Designing a minibinder against a NADAR family protein

Our target is a NADAR family protein from Sphingomonadales, or possibly one domain of it: MSEVERFTFFWSGPFSQWHKSAFNLDGVVYNTAEQYMMAEKARLFRDHEACARILAATDPRDQKAIGRRVRDFDESRWNTAARDIVYRGNRAKFTTHRDLLTTLFNTQGTTLVEASPLDTIWGIGLAADDPDANDRTKWRGTNWLGEVLTNLRDTLLAEQAAKGIPEIVERAVRKSKDRA

Our starting binder has 65 residues: MRKARAVILVVLENKKGEEEIDFYVGEVDSQDELDAIIEAYKEYYEGERPDYEVEDIVTLLKYLD

A model of the two together, with the target as the first chain:
Amino acid sequence: MSEVERFTFFWSGPFSQWHKSAFNLDGVVYNTAEQYMMAEKARLFRDHEACARILAATDPRDQKAIGRRVRDFDESRWNTAARDIVYRGNRAKFTTHRDLLTTLFNTQGTTLVEASPLDTIWGIGLAADDPDANDRTKWRGTNWLGEVLTNLRDTLLAEQAAKGIPEIVERAVRKSKDRA
Amino acid sequence: MRKARAVILVVLENKKGEEEIDFYVGEVDSQDELDAIIEAYKEYYEGERPDYEVEDIVTLLKYLD
Repeated sequence: MSEVERFTFFWSGPFSQWHKSAFNLDGVVYNTAEQYMMAEKARLFRDHEACARILAATDPRDQKAIGRRVRDFDESRWNTAARDIVYRGNRAKFTTHRDLLTTLFNTQGTTLVEASPLDTIWGIGLAADDPDANDRTKWRGTNWLGEVLTNLRDTLLAEQAAKGIPEIVERAVRKSKDRA
Repeated sequence: MRKARAVILVVLENKKGEEEIDFYVGEVDSQDELDAIIEAYKEYYEGERPDYEVEDIVTLLKYLD
């Protein structure tokens, strides 16, 4: 029997690139995952003026608009780098804020899906209430953001599982089991 | 309490109000075991991170049956 895939749909809220979520990454403070994404896009194409303007912009609409005008843009280079950039920004975002990290971990056992009716790359091109959203074979987009966030959640949990636990904690667990 | 997968987030805060988060992932078979883990993490961080206080501990459980 194959397992049935379960989805957590989002379009706005904590998983959105536009969600206000200040985080520090490599000594720079960003106010949204979008700001990081656009700043890294500007850095990739060595547009330092655009980068400075993106970092000065507090509204993610402006951050995106400046990023669309990055000079010497090459779509192939951007598409190759974009998911890793979005992963790194969201890793910093979700590990900085306890409410965001809790929200991310509460999605365990599901695939995160950006149910954006208009975005066919980062989302699925369908709203969450569309019946076709529950059938992956009917999606109109590749769900890159949902995939990045699902992988981030699972990677964080796997890294901790591989990390040893402190001896004092291990001892407490053994004592509890012995009393049972 | 039946067997559960636990994610326990330990929220640390320094005197400047800056937060750091660490977490434990494992299986627990009883409330007593879960309580012992929580107390052990409080004690651990008090010793290992003297510039930080344990501000909160958040527990996420998924029962395994």

The site is mostly helical. Target L101, F105 and L156 form a hydrophobic patch, bordered by R98 and Q160, which the binder covers with its three strands. The binder's helix lies along the target stretch from P166 to K177. Every structure and outcome here is computed by prediction, and none is measured in an experiment. We compare each design with the incumbent, the best so far.

Design 1. We begin with R5Y, F23Q, E43Q and D56K in the binder. R5 hydrogen-bonds to target Q108, E43 touches I168, and D56 forms a salt bridge with R98. F23 lies against target F105, L156 and Q160, with a backbone hydrogen bond to Q160. If these substitutions are engineered into the binder, the target is predicted to find it a far looser partner. No reliable pose emerges. Losing an aromatic ring from the patch and placing a positive charge near R98 are both plausible causes.

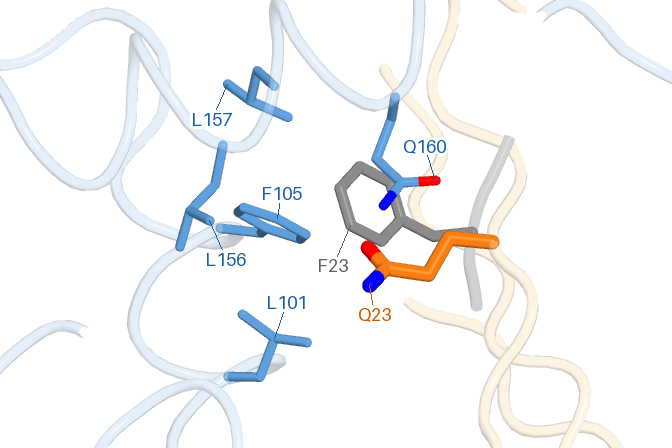
Binder F23Q near target L101, F105, L156 and Q160, with the old side chain gray, the new one orange and target residues blue. Dashes in these pictures mark polar contacts in a single prediction; some don't hold up in repeat predictions, and the text doesn't count them.

Design 2. Next come Y24T, V25T, S30A and Y44Q. Binder Y24 contacts target I165, V25 meets Q160, S30 grazes S176, and Y44 rests on P166 and I168. Against the target, this form is predicted to perform far worse than the incumbent. T24 only brushes Q160 and A30 has no stable contact, although T25 reaches L157, Q160 and A161, and Q44 keeps its partners. The contacts of binder R5 and E43 disappear. Trading nonpolar surface for polar groups may be the cost.

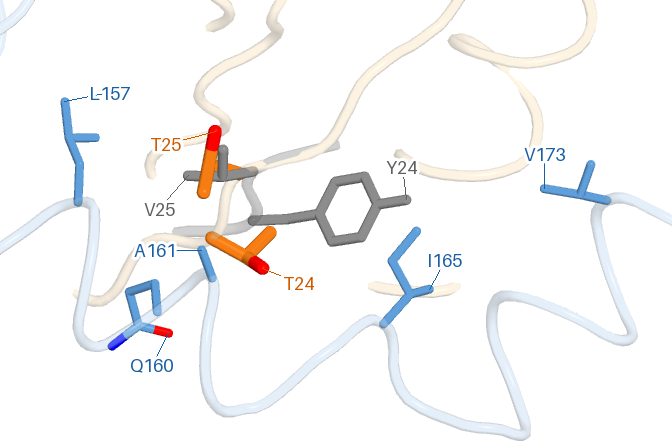
Binder V25T and Y24T near target L157, Q160, A161 and I165.

Design 3. V58I and K62R both sit on the binder's third strand, where V58 lightly touches target T102 and K62 skims Q108 and G109. The pair leaves us with a stronger predicted binder, and it becomes the incumbent. I58 now grazes R98 as well as T102, R62 keeps the same faint contacts, and binder R5 loses its hydrogen bond to Q108. These contacts do not explain the gain.

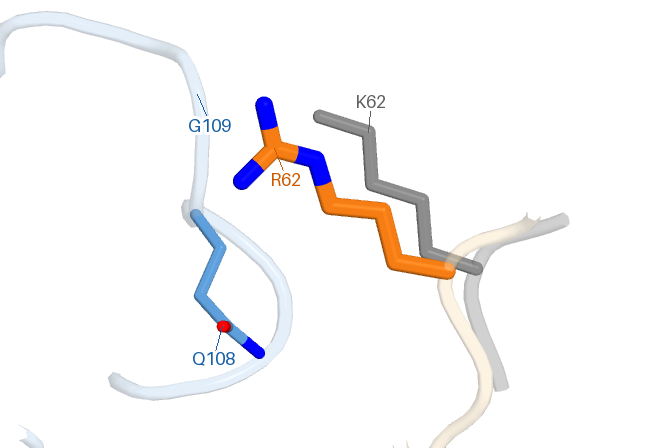
Binder K62R near target Q108 and G109.

Design 4. Now consider V7R and A36S. On the binder's first strand, V7 sits against target F105 and L157, while A36, on the helix, just reaches A172 and S176. After these substitutions, the binder is expected to show a large loss in affinity relative to the incumbent. R7 keeps F105 and hydrogen-bonds to Q108, but leaves L157. S36 touches what alanine did. A long, charged side chain probably suits the hydrophobic patch poorly, even when its tip finds a partner.

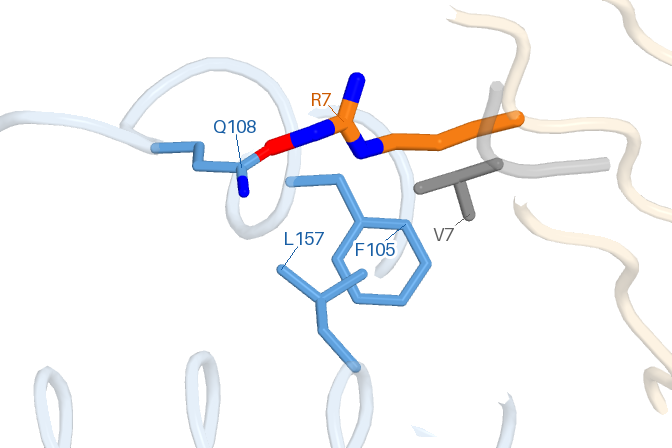
Binder V7R near target F105, Q108 and L157.

Design 5. We stay on the first strand with V7Y and L9T. Binder V7 contacts target F105 and L157, and L9 contacts L101 and F105. With these built in, the target is expected to find the binder a much looser partner. Y7 meets F105 and N106, while T9 exchanges its hydrophobic contacts for a hydrogen bond to T102. The pose shifts, making new contacts toward target I168, V169 and K177 but separating binder F23 from L156. Tyrosine may be too bulky here, threonine too polar, or both.

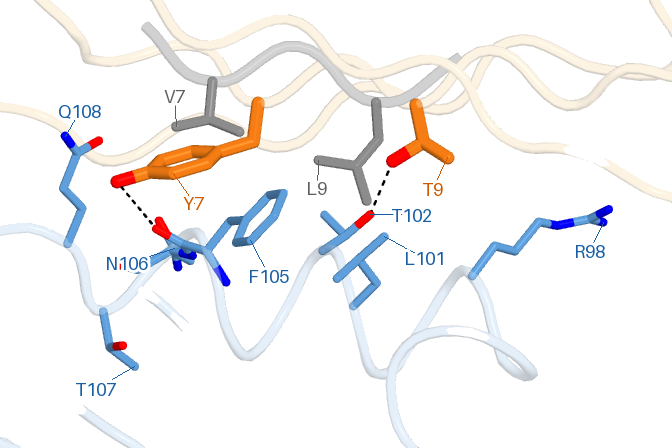
Binder V7Y and L9T near target L101, T102, F105 and N106.

Design 6. V7I and L9I change the same binder residues, which together cover target L101, F105 and L157. This form is predicted to perform better against the target than the incumbent, and we carry both substitutions forward. I7 keeps F105 and L157, I9 adds T102 to L101 and F105, and binder L60 gains N106. Isoleucine is hydrophobic and branched at the beta carbon, a shape that favors strands, so the pair may fill the space better while supporting the sheet.

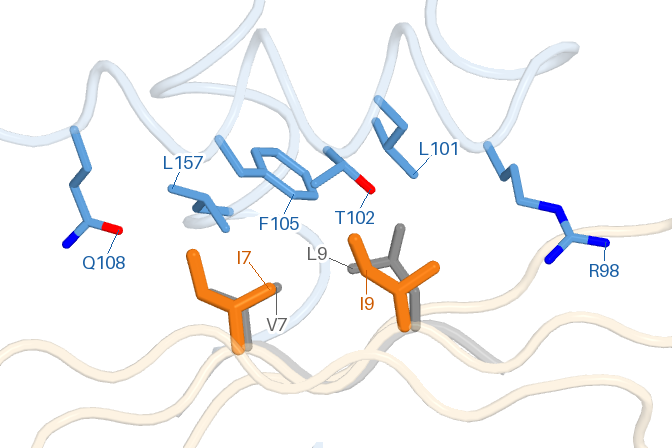
Binder L9I and V7I near target L101, T102, F105 and L157.

Design 7. Here we have D29L, E55R, L60K and R62K. Binder D29, in a loop, forms a salt bridge with target K177. On the third strand, E55 grazes R98, L60 covers T102, F105 and N106, and R62 brushes Q108. The set leaves the binder far weaker in the prediction. L29 and R55 make no lasting contact, and K62 skims G109. K60 keeps T102 and hydrogen-bonds to N106, but gives up F105. The lost salt bridge and reduced cover for F105 could both contribute.

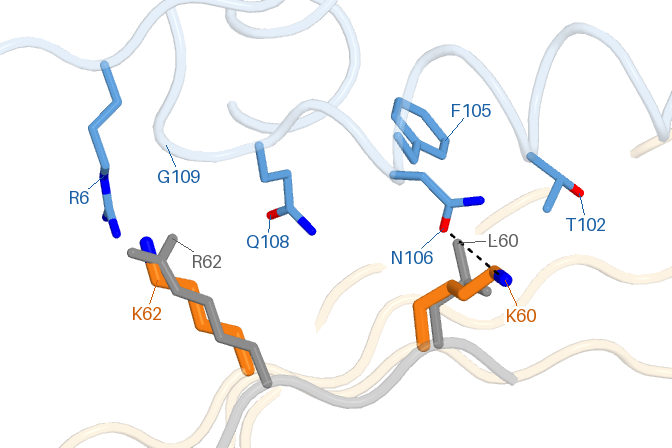
Binder L60K and R62K near target T102, F105, N106, Q108 and G109.

Design 8. D29E lengthens the binder acid paired with target K177, and I37T changes a helix residue touching V169 and V173. Afterward, the binder shows approximate parity in predicted affinity with the incumbent, which stays. E29 now only grazes K177, and T37 retains just V173. Meanwhile binder E55 gains a salt bridge with R98. That may compensate, or the lost contacts may matter little.

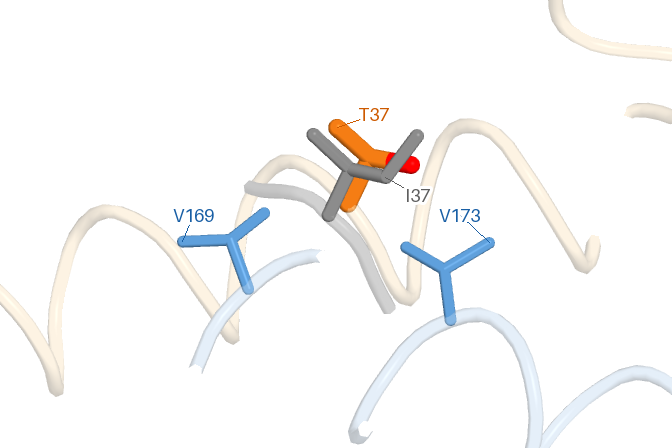
Binder I37T near target V169 and V173.

Design 9. Take E19Q with I37L. Binder E19, on the second strand, forms a salt bridge with target R98, and I37 touches V169 and V173. If we make these substitutions, the target is predicted to find an essentially unchanged partner, so neither is kept. Q19 hydrogen-bonds to R98, L37 keeps V173, and binder Y41, Y44 and I58 pick up contacts. This suggests that the charge at 19 is dispensable and that position 37 tolerates some variety.

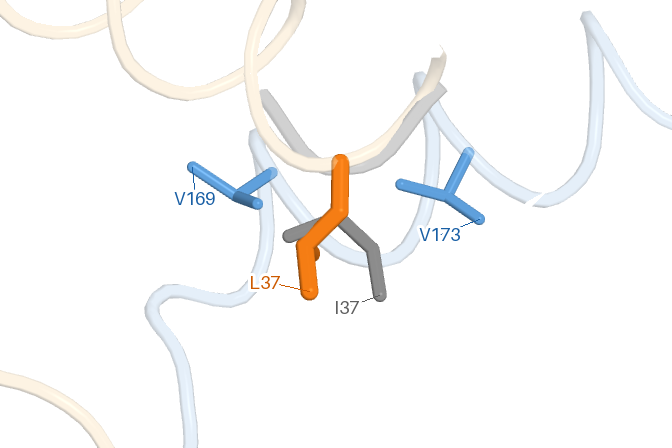
Binder I37L near target V169 and V173.

Design 10. We turn to I7L, I9L, D32L and E33Y. The binder's I7 and I9 span target L101, T102, F105 and L157. On the helix, D32 grazes S176 and E33 touches V173. Against the target, this form is computed to perform far worse than the incumbent. L7 keeps only F105, L9 only L101, and binder L60 loses F105 and N106. L32 makes no stable contact, while Y33 meets V173 and K177. Leucine is about as hydrophobic as isoleucine, so shape may matter on this strand, though the helix substitutions could share the blame.

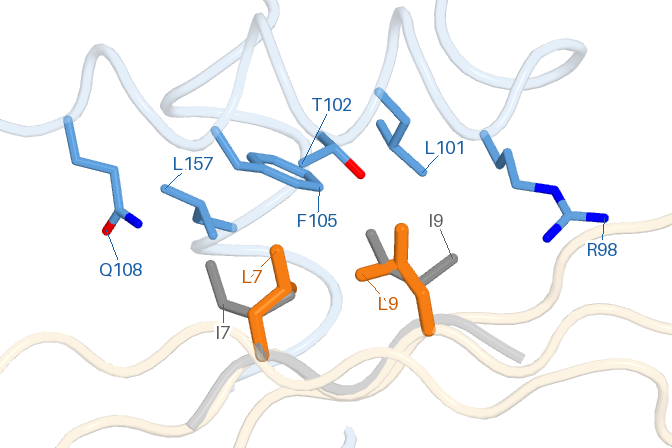
Binder I9L and I7L near target L101, T102, F105 and L157.

Design 11. This design combines E19I, V25P, S30N and D56E. Binder E19 and D56 form salt bridges with target R98, V25 touches Q160 and A161, and S30 has no stable contact. The combination leaves us with a stronger predicted binder, our new incumbent. P25 adds L157, and binder F23 gains L101, although I9 loses T102. N30 stays out of contact. I19 only brushes R98, but E56 keeps its salt bridge, binder E55 forms one, and I58 settles against that arginine. A closer hydrophobic fit and rearranged acids may both help, but we cannot credit any single substitution.

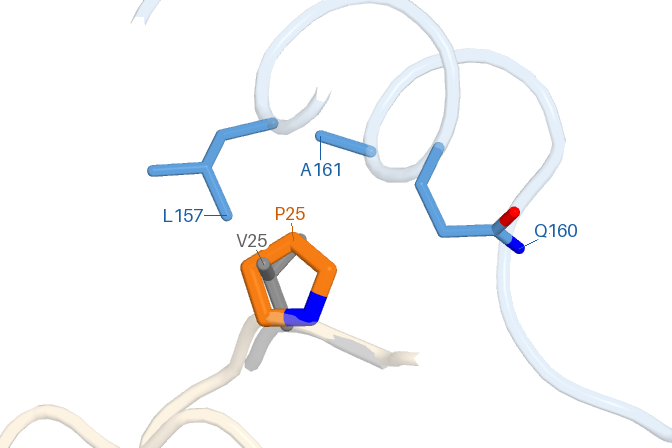
Binder V25P near target L157, Q160 and A161.

Design 12. Next are I7H, D29Y, E33F and Y41Q. Binder I7 contacts target F105 and L157, D29 and E33 both now form salt bridges with K177, and Y41 rests on P166 and V169. After these substitutions, the binder is expected to lose a great deal of affinity relative to the incumbent. The pose is too uncertain to read. Removing the acids beside K177 while making hydrophobic contacts more polar probably disturbs several parts of the interface at once.

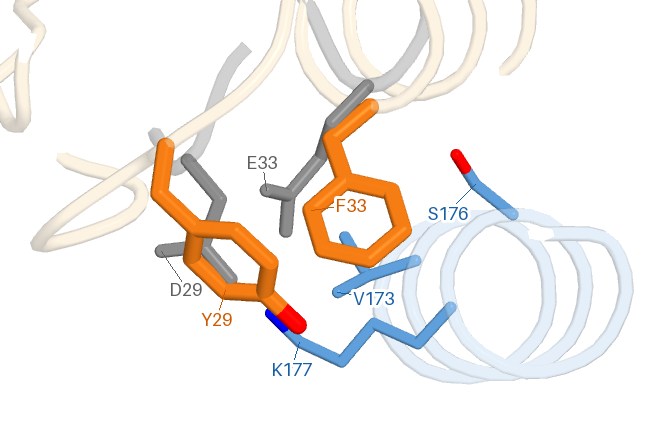
Binder E33F and D29Y, laid onto the earlier design's pose, near target V173, S176 and K177.

Design 13. Consider I9P, F23W, Y24F and E55I. Binder I9 now only skims target L101, T102 and F105, while F23 contacts L101, F105, L156, L157 and Q160. Y24 meets Q160, I165 and P166, and E55 pairs with R98. With this set engineered in, the target is predicted to find a far looser partner. W23 makes a backbone hydrogen bond to Q160 but loses L157, as does binder P25. F24 keeps only I165, P9 grazes F105, and I55 grazes R98. Proline lacks the backbone amide hydrogen used in strand pairing, so it may disrupt the sheet at 9, even though it is accepted at 25. The larger ring and missing salt bridge are also suspects.

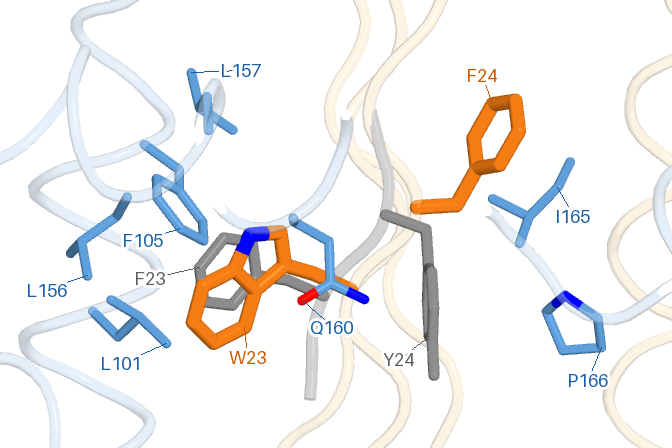
Binder F23W and Y24F near target F105, L156, L157, Q160, I165 and P166.

Design 14. With P25R and Y44G, we replace the binder proline against target L157, Q160 and A161, and the tyrosine against P166 and I168. These leave the binder much weaker, as modelled. R25 retains only L157, G44 scarcely reaches I168, and binder R62 comes close to the like charge of the target's R6. Arginine may fit poorly where a compact residue sat, while glycine removes a ring and may destabilize the helix.

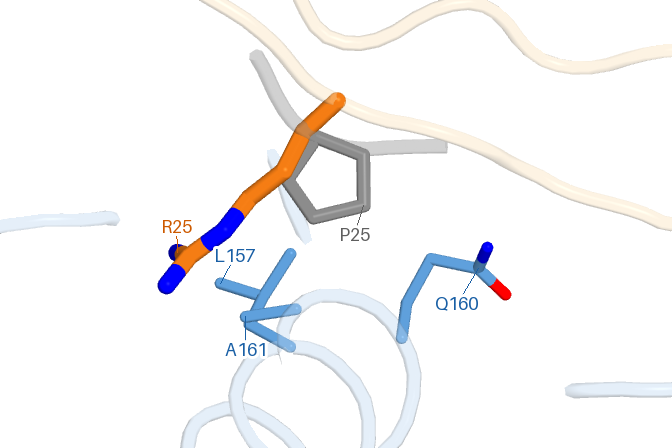
Binder P25R near target L157, Q160 and A161.

Design 15. Here V11A accompanies F23Q. Binder V11, on the first strand, leans on target R98, and F23 sits among L101, F105, L156, L157 and Q160. After this pair, the binder shows a large predicted loss in affinity relative to the incumbent. It cannot be placed on the target with confidence. Design 1 also contains F23Q and fares the same way, which points to the ring's importance, although neither design tests it alone.

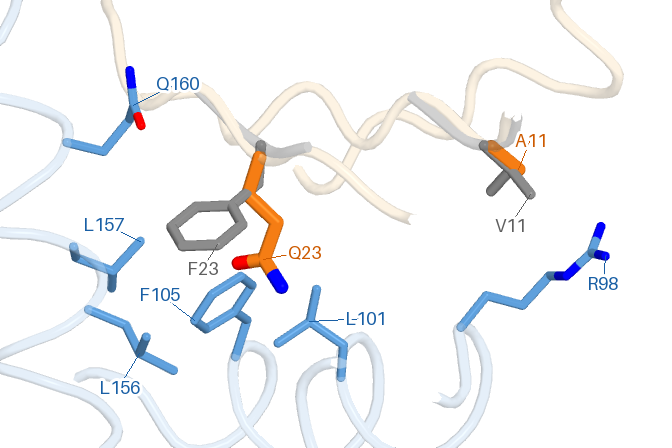
Binder F23Q and V11A, laid onto the earlier design's pose, near target R98, L101, F105, L156, L157 and Q160.

The best overall is design 11: MRKARAIIIVVLENKKGEIEIDFYPGEVDNQDELDAIIEAYKEYYEGERPDYEVEEIITLLRYLD

It carries V58I and K62R from design 3, V7I and L9I from design 6, and its own E19I, V25P, S30N and D56E. It is predicted to bind far better than the starting binder, with a confidently modelled interface.

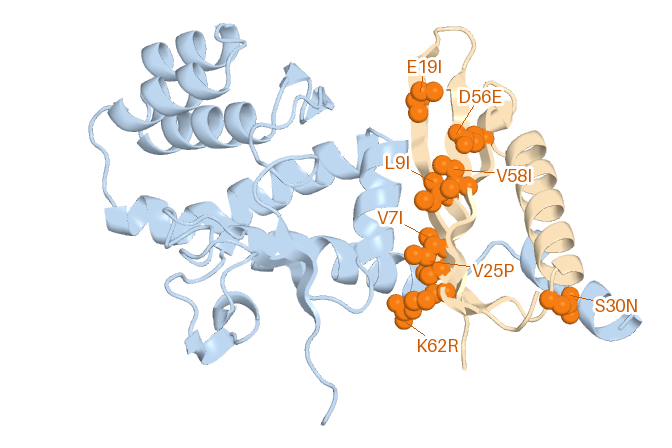
The whole final complex, with the target pale blue, the binder pale orange and side chains that differ from the start as orange spheres.

So what does this target want? Because the substitutions come in groups, each position's role is an inference. The predictions favor a closely fitted hydrophobic sheet over target L101, F105, L156 and L157, with phenylalanine at binder position 23, isoleucine at 7 and 9, proline at 25 and leucine at 60. They also favor keeping binder tyrosines 24, 41 and 44 along target I165 to V169. At the edges, the preferred design places acids at 55 and 56 beside target R98, and at 29 and 33 beside K177. Binder positions 19 and 37 appear more forgiving.

The predictions argue against polar or charged side chains on the hydrophobic patch, even when they gain a hydrogen bond. They also disfavor designs that put larger rings at 7 or 23, leucine at both 7 and 9, or positive charges facing target R98, and those that strip away the interface tyrosines.